# Editing a nanobody against a Nonomuraea membrane protein

The target is a membrane protein from Nonomuraea, possibly a single domain of it: MAARAARTMMTSACAAIALGFSAAPANADEPTLPAAPKKVYSIEKIGKLMTNVHDGTRLLASCQADKGGTCTISRTFSVTRTIGVALGVSRSFVSGELNMSSARTVEVRAACTSRAFTSNNQIYKAYPSGTRQWYKVVEKYYVGGKLKRTTKSVPLQAFNPQGVSCLMRTK

The starting nanobody, numbered sequentially rather than by an antibody scheme: QVQLVESGGGLVQPGRSLRLSCAASGYSLSDYPSAWYRQAPGKQRELVASILPEDFTFYADSVKGRFTISRDNGKNTVYLQMNSLKPEDTAVYYCNVNYDDYWGQGTQVTVSS

Predicted structure:
């Protein structure tokens, strides 16, 4: 089964219709070869850009201490910039639509000291912090200039790391 | 170990309601998109509803106004309230976290007179 994506748009047929200048009617119904099917992609944003959020799916580091102690996370991390894609669009398409860097990683620095641990069941965890935009990729499929189908992805996220959020958690 | 346990499915008559639950362990649901999918026999699995960490919700057109997704972060559980059930809602319903990563085992919902 060929895995060539439907996003490989057919080339426009640049073949000239034979020009019978004196005989050509100005009629939109004049028979021609059908226009090639066309897919147009866009981004539908979900809500506003969320600021000061963390990515709880990406544990960067943890530390722990006995009850009454503290621990510190102080280091630089190389963190992946998340850009969700769907429907065959590229990462660079989405980053362009969101006015966002497509670079894969960002360096962020943590400098976090925990409060005193109140039990041995606690752990201090570092996560990337930054901005998040939720969105869907929208595909509109046209044949002969008429919209035939609209397809939307599941909600996707773009997460742009800017720093580190350190949080006390239960083990 | 991430585990997702669905419950609340069953056989009901058209027009009735069911509430599905998905309890998660090993993850905090507040950090991930949660979703309900369904798959009827001979059909592809389809997204029914989703809820995002910032509490945005989405529904398939076929269920808008009848189904409600919600999440209780304290219980680490996501719910699907299904009202005004129709025979075409008959399917196995799957809880999903982070769209592609974690799936429950499924719970059968059968709507039939």
């Amino acid at each position: 089964m060929a895995a060539r994506a439907a996003r490989t748009m057919m080339t426009s047929a640049c073949a000239a219709i034979a020009l019978g200048f004196s005989a050509a009617p100005a009629n939109a119904d004049e028979p021609t070869l059908p226009a090639a099917p066309k897919k147009v992609y866009s981004i539908e944003k979900i809500g506003k850009l969320m600021t000061n959020v963390h990515d709880g799916t990406r544990l960067l580091a943890s530390c722990q201490a006995d009850k009454g102690g503290t621990c510190t996370i102080s280091r630089t991390f190389s963190v992946t910039r998340t850009i969700g894609v769907a429907l065959g669009v590229s990462r660079s398409f989405v980053s362009g639509e969101l006015n966002m860097s497509s670079a894969r990683t960002v360096e962020v620095r943590a400098a976090c000291t925990s409060r005193a641990f109140t039990s041995n069941n606690q752990i201090y965890k570092a996560y990337p912090s930054g901005t998040r935009q939720w969105y869907k990729v929208v595909e509109k499929y046209y044949v002969g200039g008429k919209l035939k189908r609209t397809t939307k992805s599941v909600p996707l996220q773009a997460f742009n790391p800017q720093g580190v959020s350190c949080l006390m958690r239960t083990k | 170990q991430v585990q997702l346990v669905e419950s609340g499915g069953g056989l009901v008559q058209p027009g009735r309601s069911l509430r599905l639950s998905c309890a998660a362990s090993g993850y905090s649901l507040s950090d991930y998109p949660s979703a309900w999918y369904r798959q009827a026999p001979g059909k592809q699995r389809e997204l029914v509803a989703s809820i995002l960490p910032e509490d945005f919700t989405f529904y398939a057109d076929s269920v808008k106004g009848r189904f409600t997704i919600s999440r209780d972060n304290g219980k680490n559980t996501v719910y699907l309230q299904m009202n005004s059930l129709k025979p075409e809602d008959t399917a196995v319903y799957y809880c999903n976290v982070n769209y592609d990563d974690y799936w429950g085992q499924g719970t059968q919902v059968t709507v039939s007179s």

All structures and binding effects described here are computed, not measured.

## E54D + F58L

Predicted affinity falls sharply with E54D + F58L, and the variant has no reliable pose. In the parent sequence, CDR2 residue E54 touches target M50, forms a salt bridge with R132 and hydrogen-bonds to W134. Binder F58 rests against target I46, K136 and P155. Aspartate keeps the charge but may be too short for those polar contacts, although either edit could be responsible.

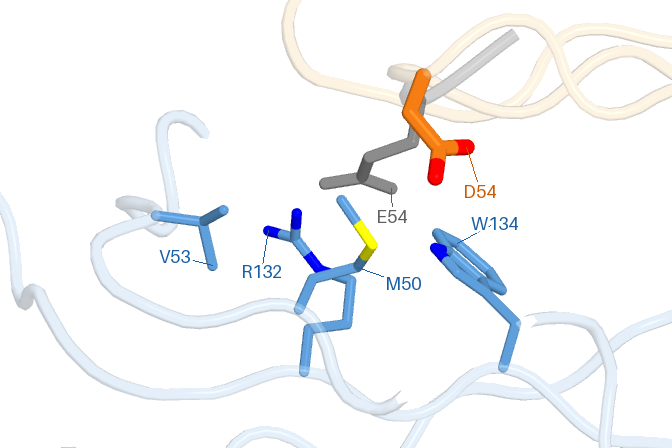
E54D overlaid on the parent pose, with the old side chain gray, the new one orange, and target M50, R132 and W134 blue. The close-ups each come from a single predicted structure, whose polar contacts are dashed; the text counts only contacts that most of the models share.

## L52I + E54G + Y99D

This combination is predicted to weaken binding, and the nanobody sits differently. In CDR2, I52 keeps the leucine's contact with target W134 but loses P155, while G54, lacking a side chain, makes no lasting contact. In CDR3, Y99 lay against target V154 and P155, whereas D99 meets T57. Losing both a salt bridge and a nonpolar contact patch plausibly explains the decline.

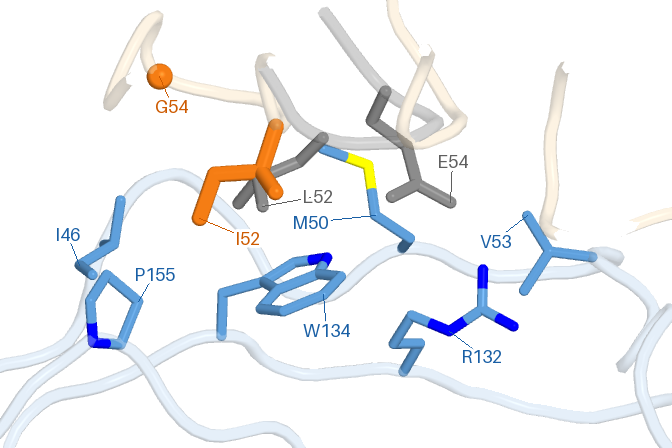
L52I and E54G with target I46, M50, R132, W134 and P155.

## D31F + Y99F

With D31F + Y99F, predicted affinity rises. In CDR1, D31 touched only G56 of the target, while F31 covers T57 too. Binder F99 retains the contacts with target V154 and P155 without a hydroxyl. A nonpolar side chain may suit the G56 and T57 loop better than a carboxylate, which is costly to strip of water, but neither edit is isolated. Both enter the parent sequence.

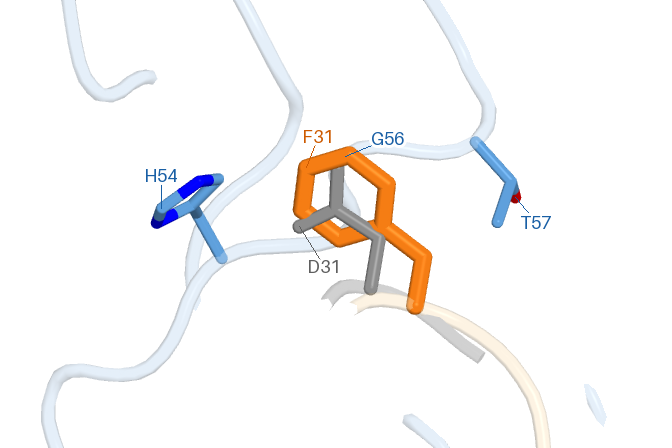
D31F beside target H54, G56 and T57.

## F31D + F56Y

F31D + F56Y is predicted to diminish binding greatly. Binder D31 keeps target G56 and gains a salt bridge with R169, but loses T57. In CDR2, Y56 touches target I46 and G47, just as F56 did. The new salt bridge may be poor compensation for lost nonpolar contact, or the added hydroxyl may be unwelcome beside I46.

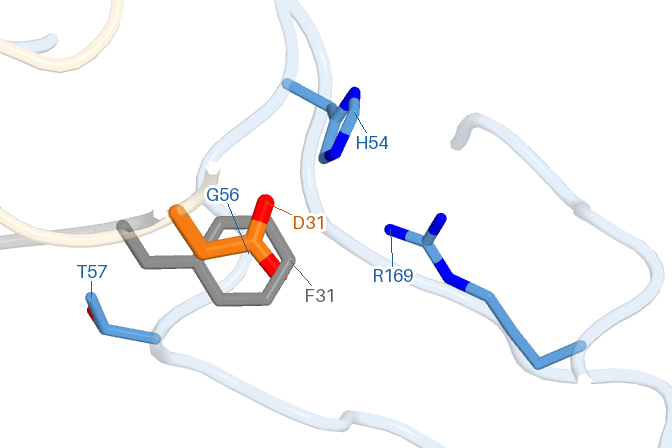
F31D with target G56, T57 and R169.

## F56Y + F58Y

A steep fall in predicted affinity follows F56Y + F58Y, with no dependable pose. The parent's F56 meets target I46 and G47, and its F58 meets I46, K136 and P155. Each edit adds a hydroxyl near largely nonpolar surface, where it could crowd its neighbors or lack a hydrogen-bond partner.

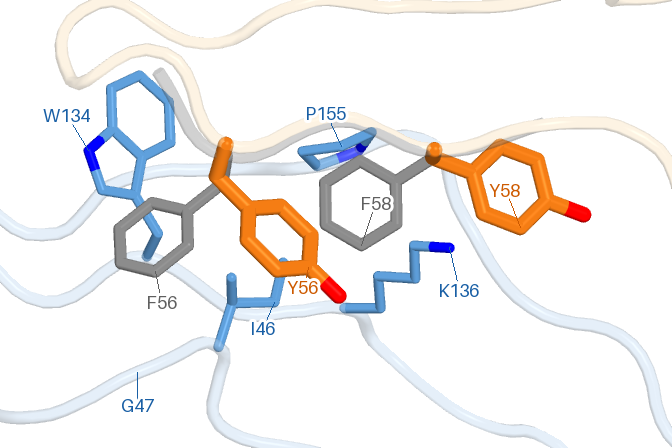
F56Y and F58Y overlaid on the parent pose near target I46, G47, K136 and P155.

## Y32F + L52Q

Together, Y32F and L52Q are predicted to weaken binding severely, and the placement becomes uncertain. Binder Y32, in CDR1, normally touches target T57, while L52 lies against I46, W134 and P155. Putting a polar amide among those hydrophobic residues is a likely cost, though the missing tyrosine hydroxyl may also matter.

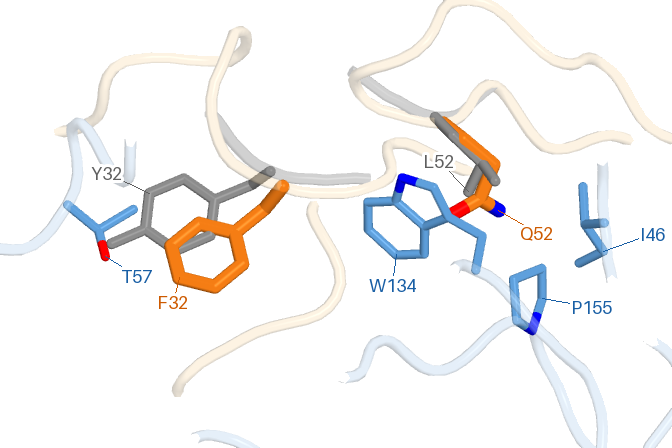
L52Q and Y32F overlaid on the parent pose near target I46, T57, W134 and P155.

## F56L + F58L

The pair F56L + F58L is predicted to strengthen binding. Binder L56 only grazes target I46 and W134, whereas F56 sat against I46 and G47. Binder L58 keeps I46 and P155 but gives up K136. Meanwhile, the unedited E54 adds close packing against target R132 to its salt bridge.

Smaller hydrophobic side chains may let CDR2 settle more snugly. This result also makes E54D the likelier cause of the loss with E54D + F58L. Both leucines are carried forward.

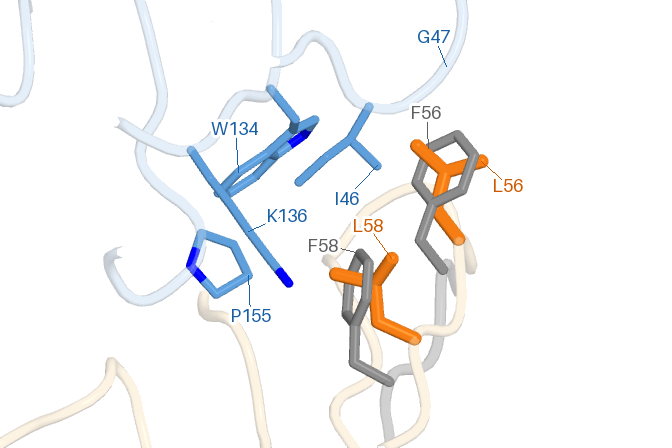
F58L and F56L with target I46, G47, W134, K136 and P155.

## S28T + F31D + Y32P

Predicted affinity drops steeply for S28T + F31D + Y32P, and no trustworthy pose emerges. In the parent sequence, S28 has no stable contact, but F31 covers target G56 and T57, and Y32 also meets T57. The variant removes both rings from this patch, and proline may additionally distort the CDR1 backbone.

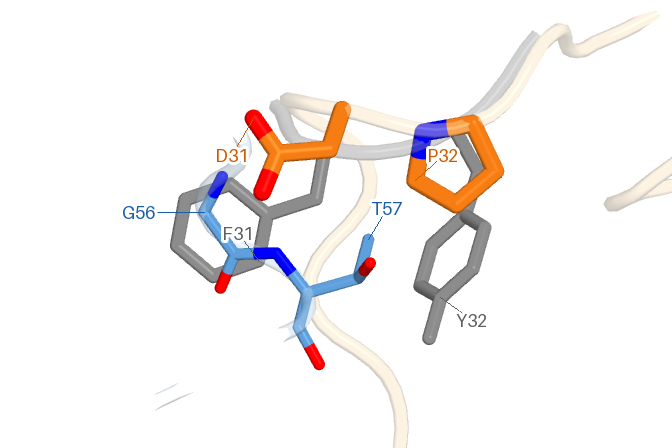
F31D and Y32P overlaid on the parent pose beside target G56 and T57.

## F31D + L58F

Restoring two starting residues with F31D + L58F is predicted to diminish binding substantially and leaves the pose unresolved. Charge replaces the ring against target G56 and T57, and a bulkier group replaces the leucine against I46 and P155. Earlier parents accommodated F58, so suspicion leans toward D31, although they also had a different residue at binder position 56.

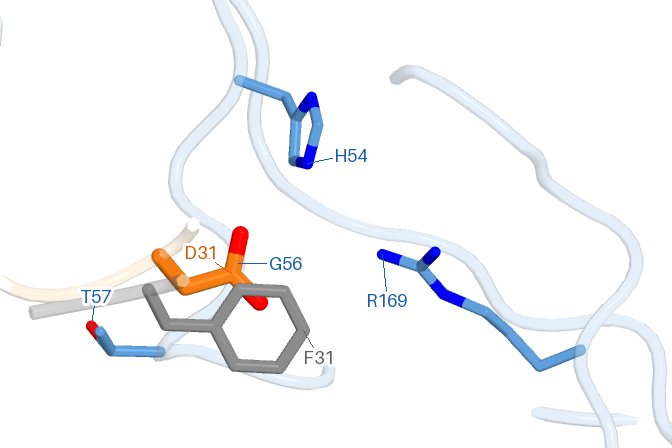
F31D with target H54, G56, T57 and R169.

## F31D + L56Y

For F31D + L56Y, predicted affinity falls a long way, with no well-defined pose. The binder loses the ring covering target G56 and T57, while a large, polar-tipped side chain replaces the leucine that brushed I46 and W134. Both new residues have featured in earlier losses, so their effects cannot be separated.

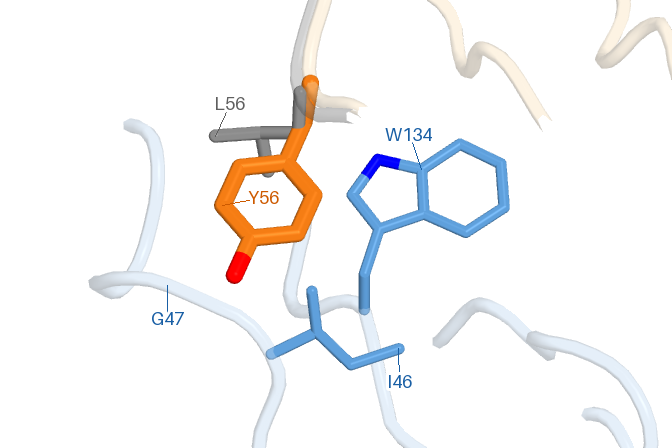
L56Y overlaid on the parent pose near target I46, G47 and W134.

## P33L + F99Y

P33L + F99Y is predicted to weaken binding considerably, and the complex cannot be modelled with confidence. The parent's P33, in CDR1, lies against target W134, and its F99 against V154 and P155. Tyrosine made those same contacts in the starting design, which points toward P33L. Proline's compact, rigid ring may fit the tryptophan in a way leucine cannot.

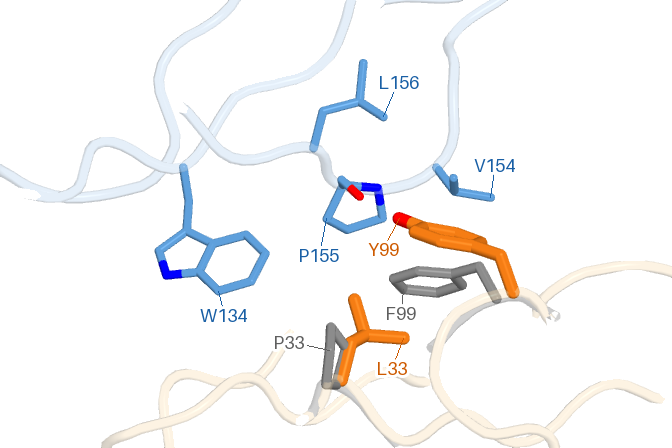
F99Y and P33L overlaid on the parent pose near target W134, V154 and P155.

## Y32W + P33K + L52I

A large fall in predicted affinity accompanies Y32W + P33K + L52I, again without a credible pose. Binder Y32 had touched target T57, P33 had touched W134, and L52 had touched both W134 and P155. A larger ring, a long charged side chain and branching close to the backbone could each upset this fit.

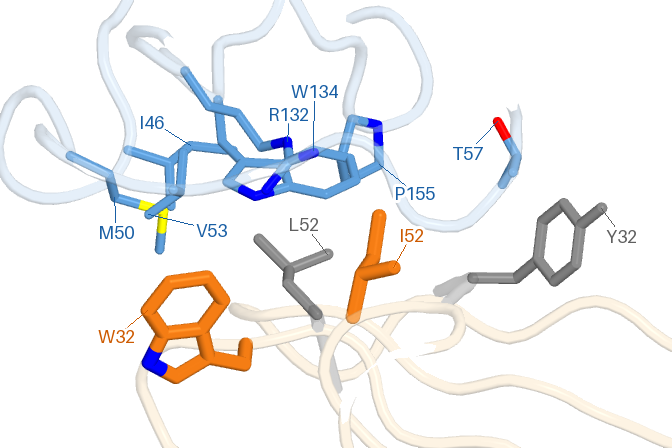
L52I and Y32W with target T57, R132, W134 and P155.

## E54N + F99Y

The edits E54N + F99Y are predicted to diminish binding markedly, leaving the placement in doubt. The parent's E54 engages target M50, R132 and W134. Asparagine is shorter and neutral, so it cannot form the salt bridge. That seems a likelier cause than returning tyrosine to its original place beside target V154 and P155.

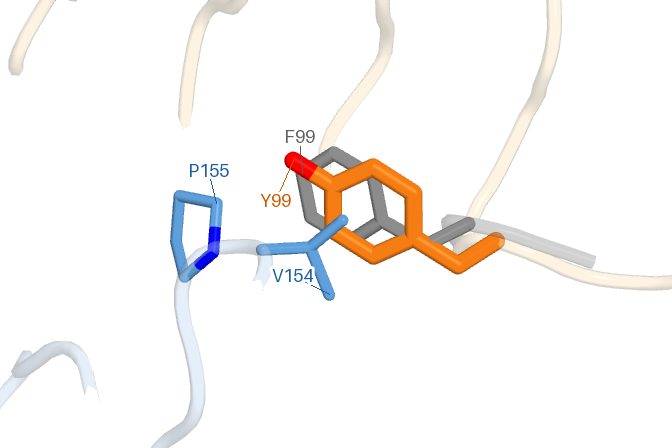
F99Y overlaid on the parent pose beside target V154 and P155.

## P33V + F99A

With P33V + F99A, predicted affinity falls heavily. Binder V33 still touches target W134, but A99 makes no persistent contact where F99 reached V154 and P155. A methyl group is probably too small to cover that hydrophobic patch, and losing proline's rigidity may add to the cost.

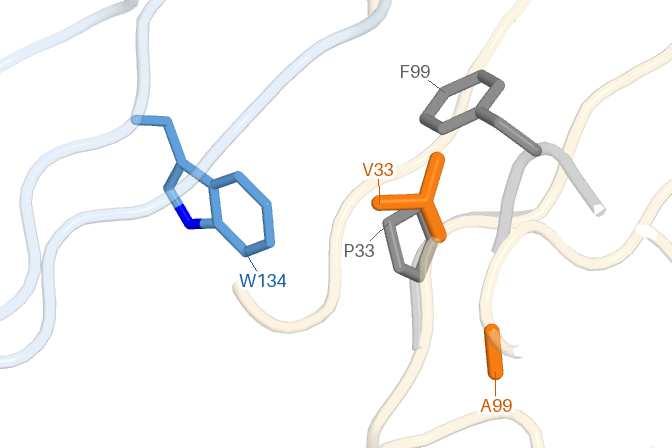
F99A and P33V, with the parent binder overlaid on the new pose and target W134 shown.

## P53L + L56V

P53L + L56V is predicted to weaken binding greatly and yields no convincing pose. In the parent's CDR2, P53 rests against target W134, while L56 only skims I46 and W134. Replacing proline could reshape the turn that presents binder E54, though a contribution from the valine cannot be excluded.

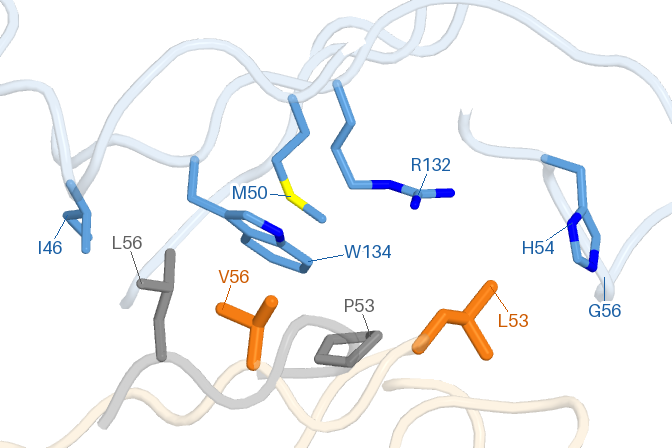
L56V and P53L with target I46, M50, R132 and W134.

## S28T + F31V + F99Y

S28T + F31V + F99Y is predicted to boost binding. Binder T28, like the serine before it, makes no sustained contact. V31 meets target G56 and T57 as F31 did, and Y99 meets V154 and P155 as F99 did. These unchanged contacts do not explain the gain, but they suggest that position 31 needs no ring and that position 99 accepts tyrosine. All three edits are kept.

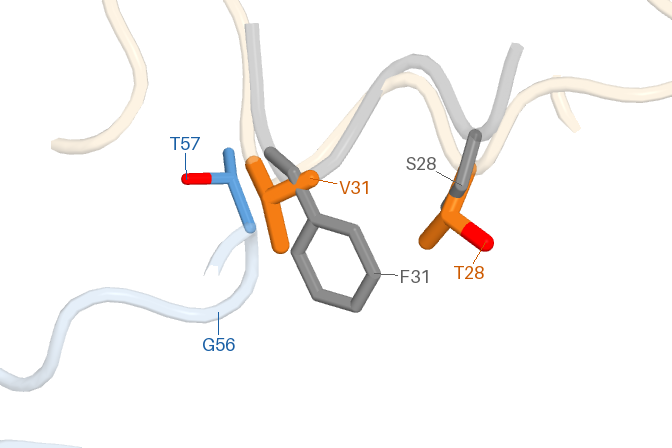
F31V and S28T with target G56 and T57.

## What the predictions favor

That last variant is the best overall: QVQLVESGGGLVQPGRSLRLSCAASGYTLSVYPSAWYRQAPGKQRELVASILPEDLTLYADSVKGRFTISRDNGKNTVYLQMNSLKPEDTAVYYCNVNYDDYWGQGTQVTVSS

It differs from the start by S28T + D31V + F56L + F58L. Its predicted affinity is far higher, and its interface is modelled with confidence.

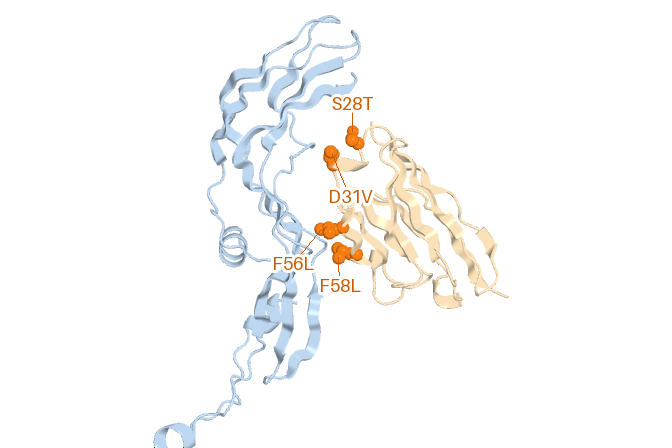
The final complex, with the target pale blue, the binder pale orange and side chains that differ from the start as orange spheres.

The predictions favor a mostly nonpolar interface centered on target W134, which is surrounded by binder P33, L52 and P53. Beside them, binder E54 supplies the length and negative charge to pair with target R132 and hydrogen-bond to W134. Every variant replacing one of these four residues loses predicted affinity, though always in the company of other edits.

Around that center, target G56 and T57 favor a hydrophobic residue, valine or phenylalanine, at binder position 31, with Y32 alongside. Target V154 and P155 favor an aromatic ring, tyrosine or phenylalanine, at position 99. Near target I46, leucines at binder positions 56 and 58 are preferred as a pair over phenylalanines, with L58 making the firmer contact.

The predictions argue against aspartate at binder position 31, a shorter or neutral residue at 54, tyrosine at 56 or 58, a small or charged residue at 99, and the loss of either interface proline.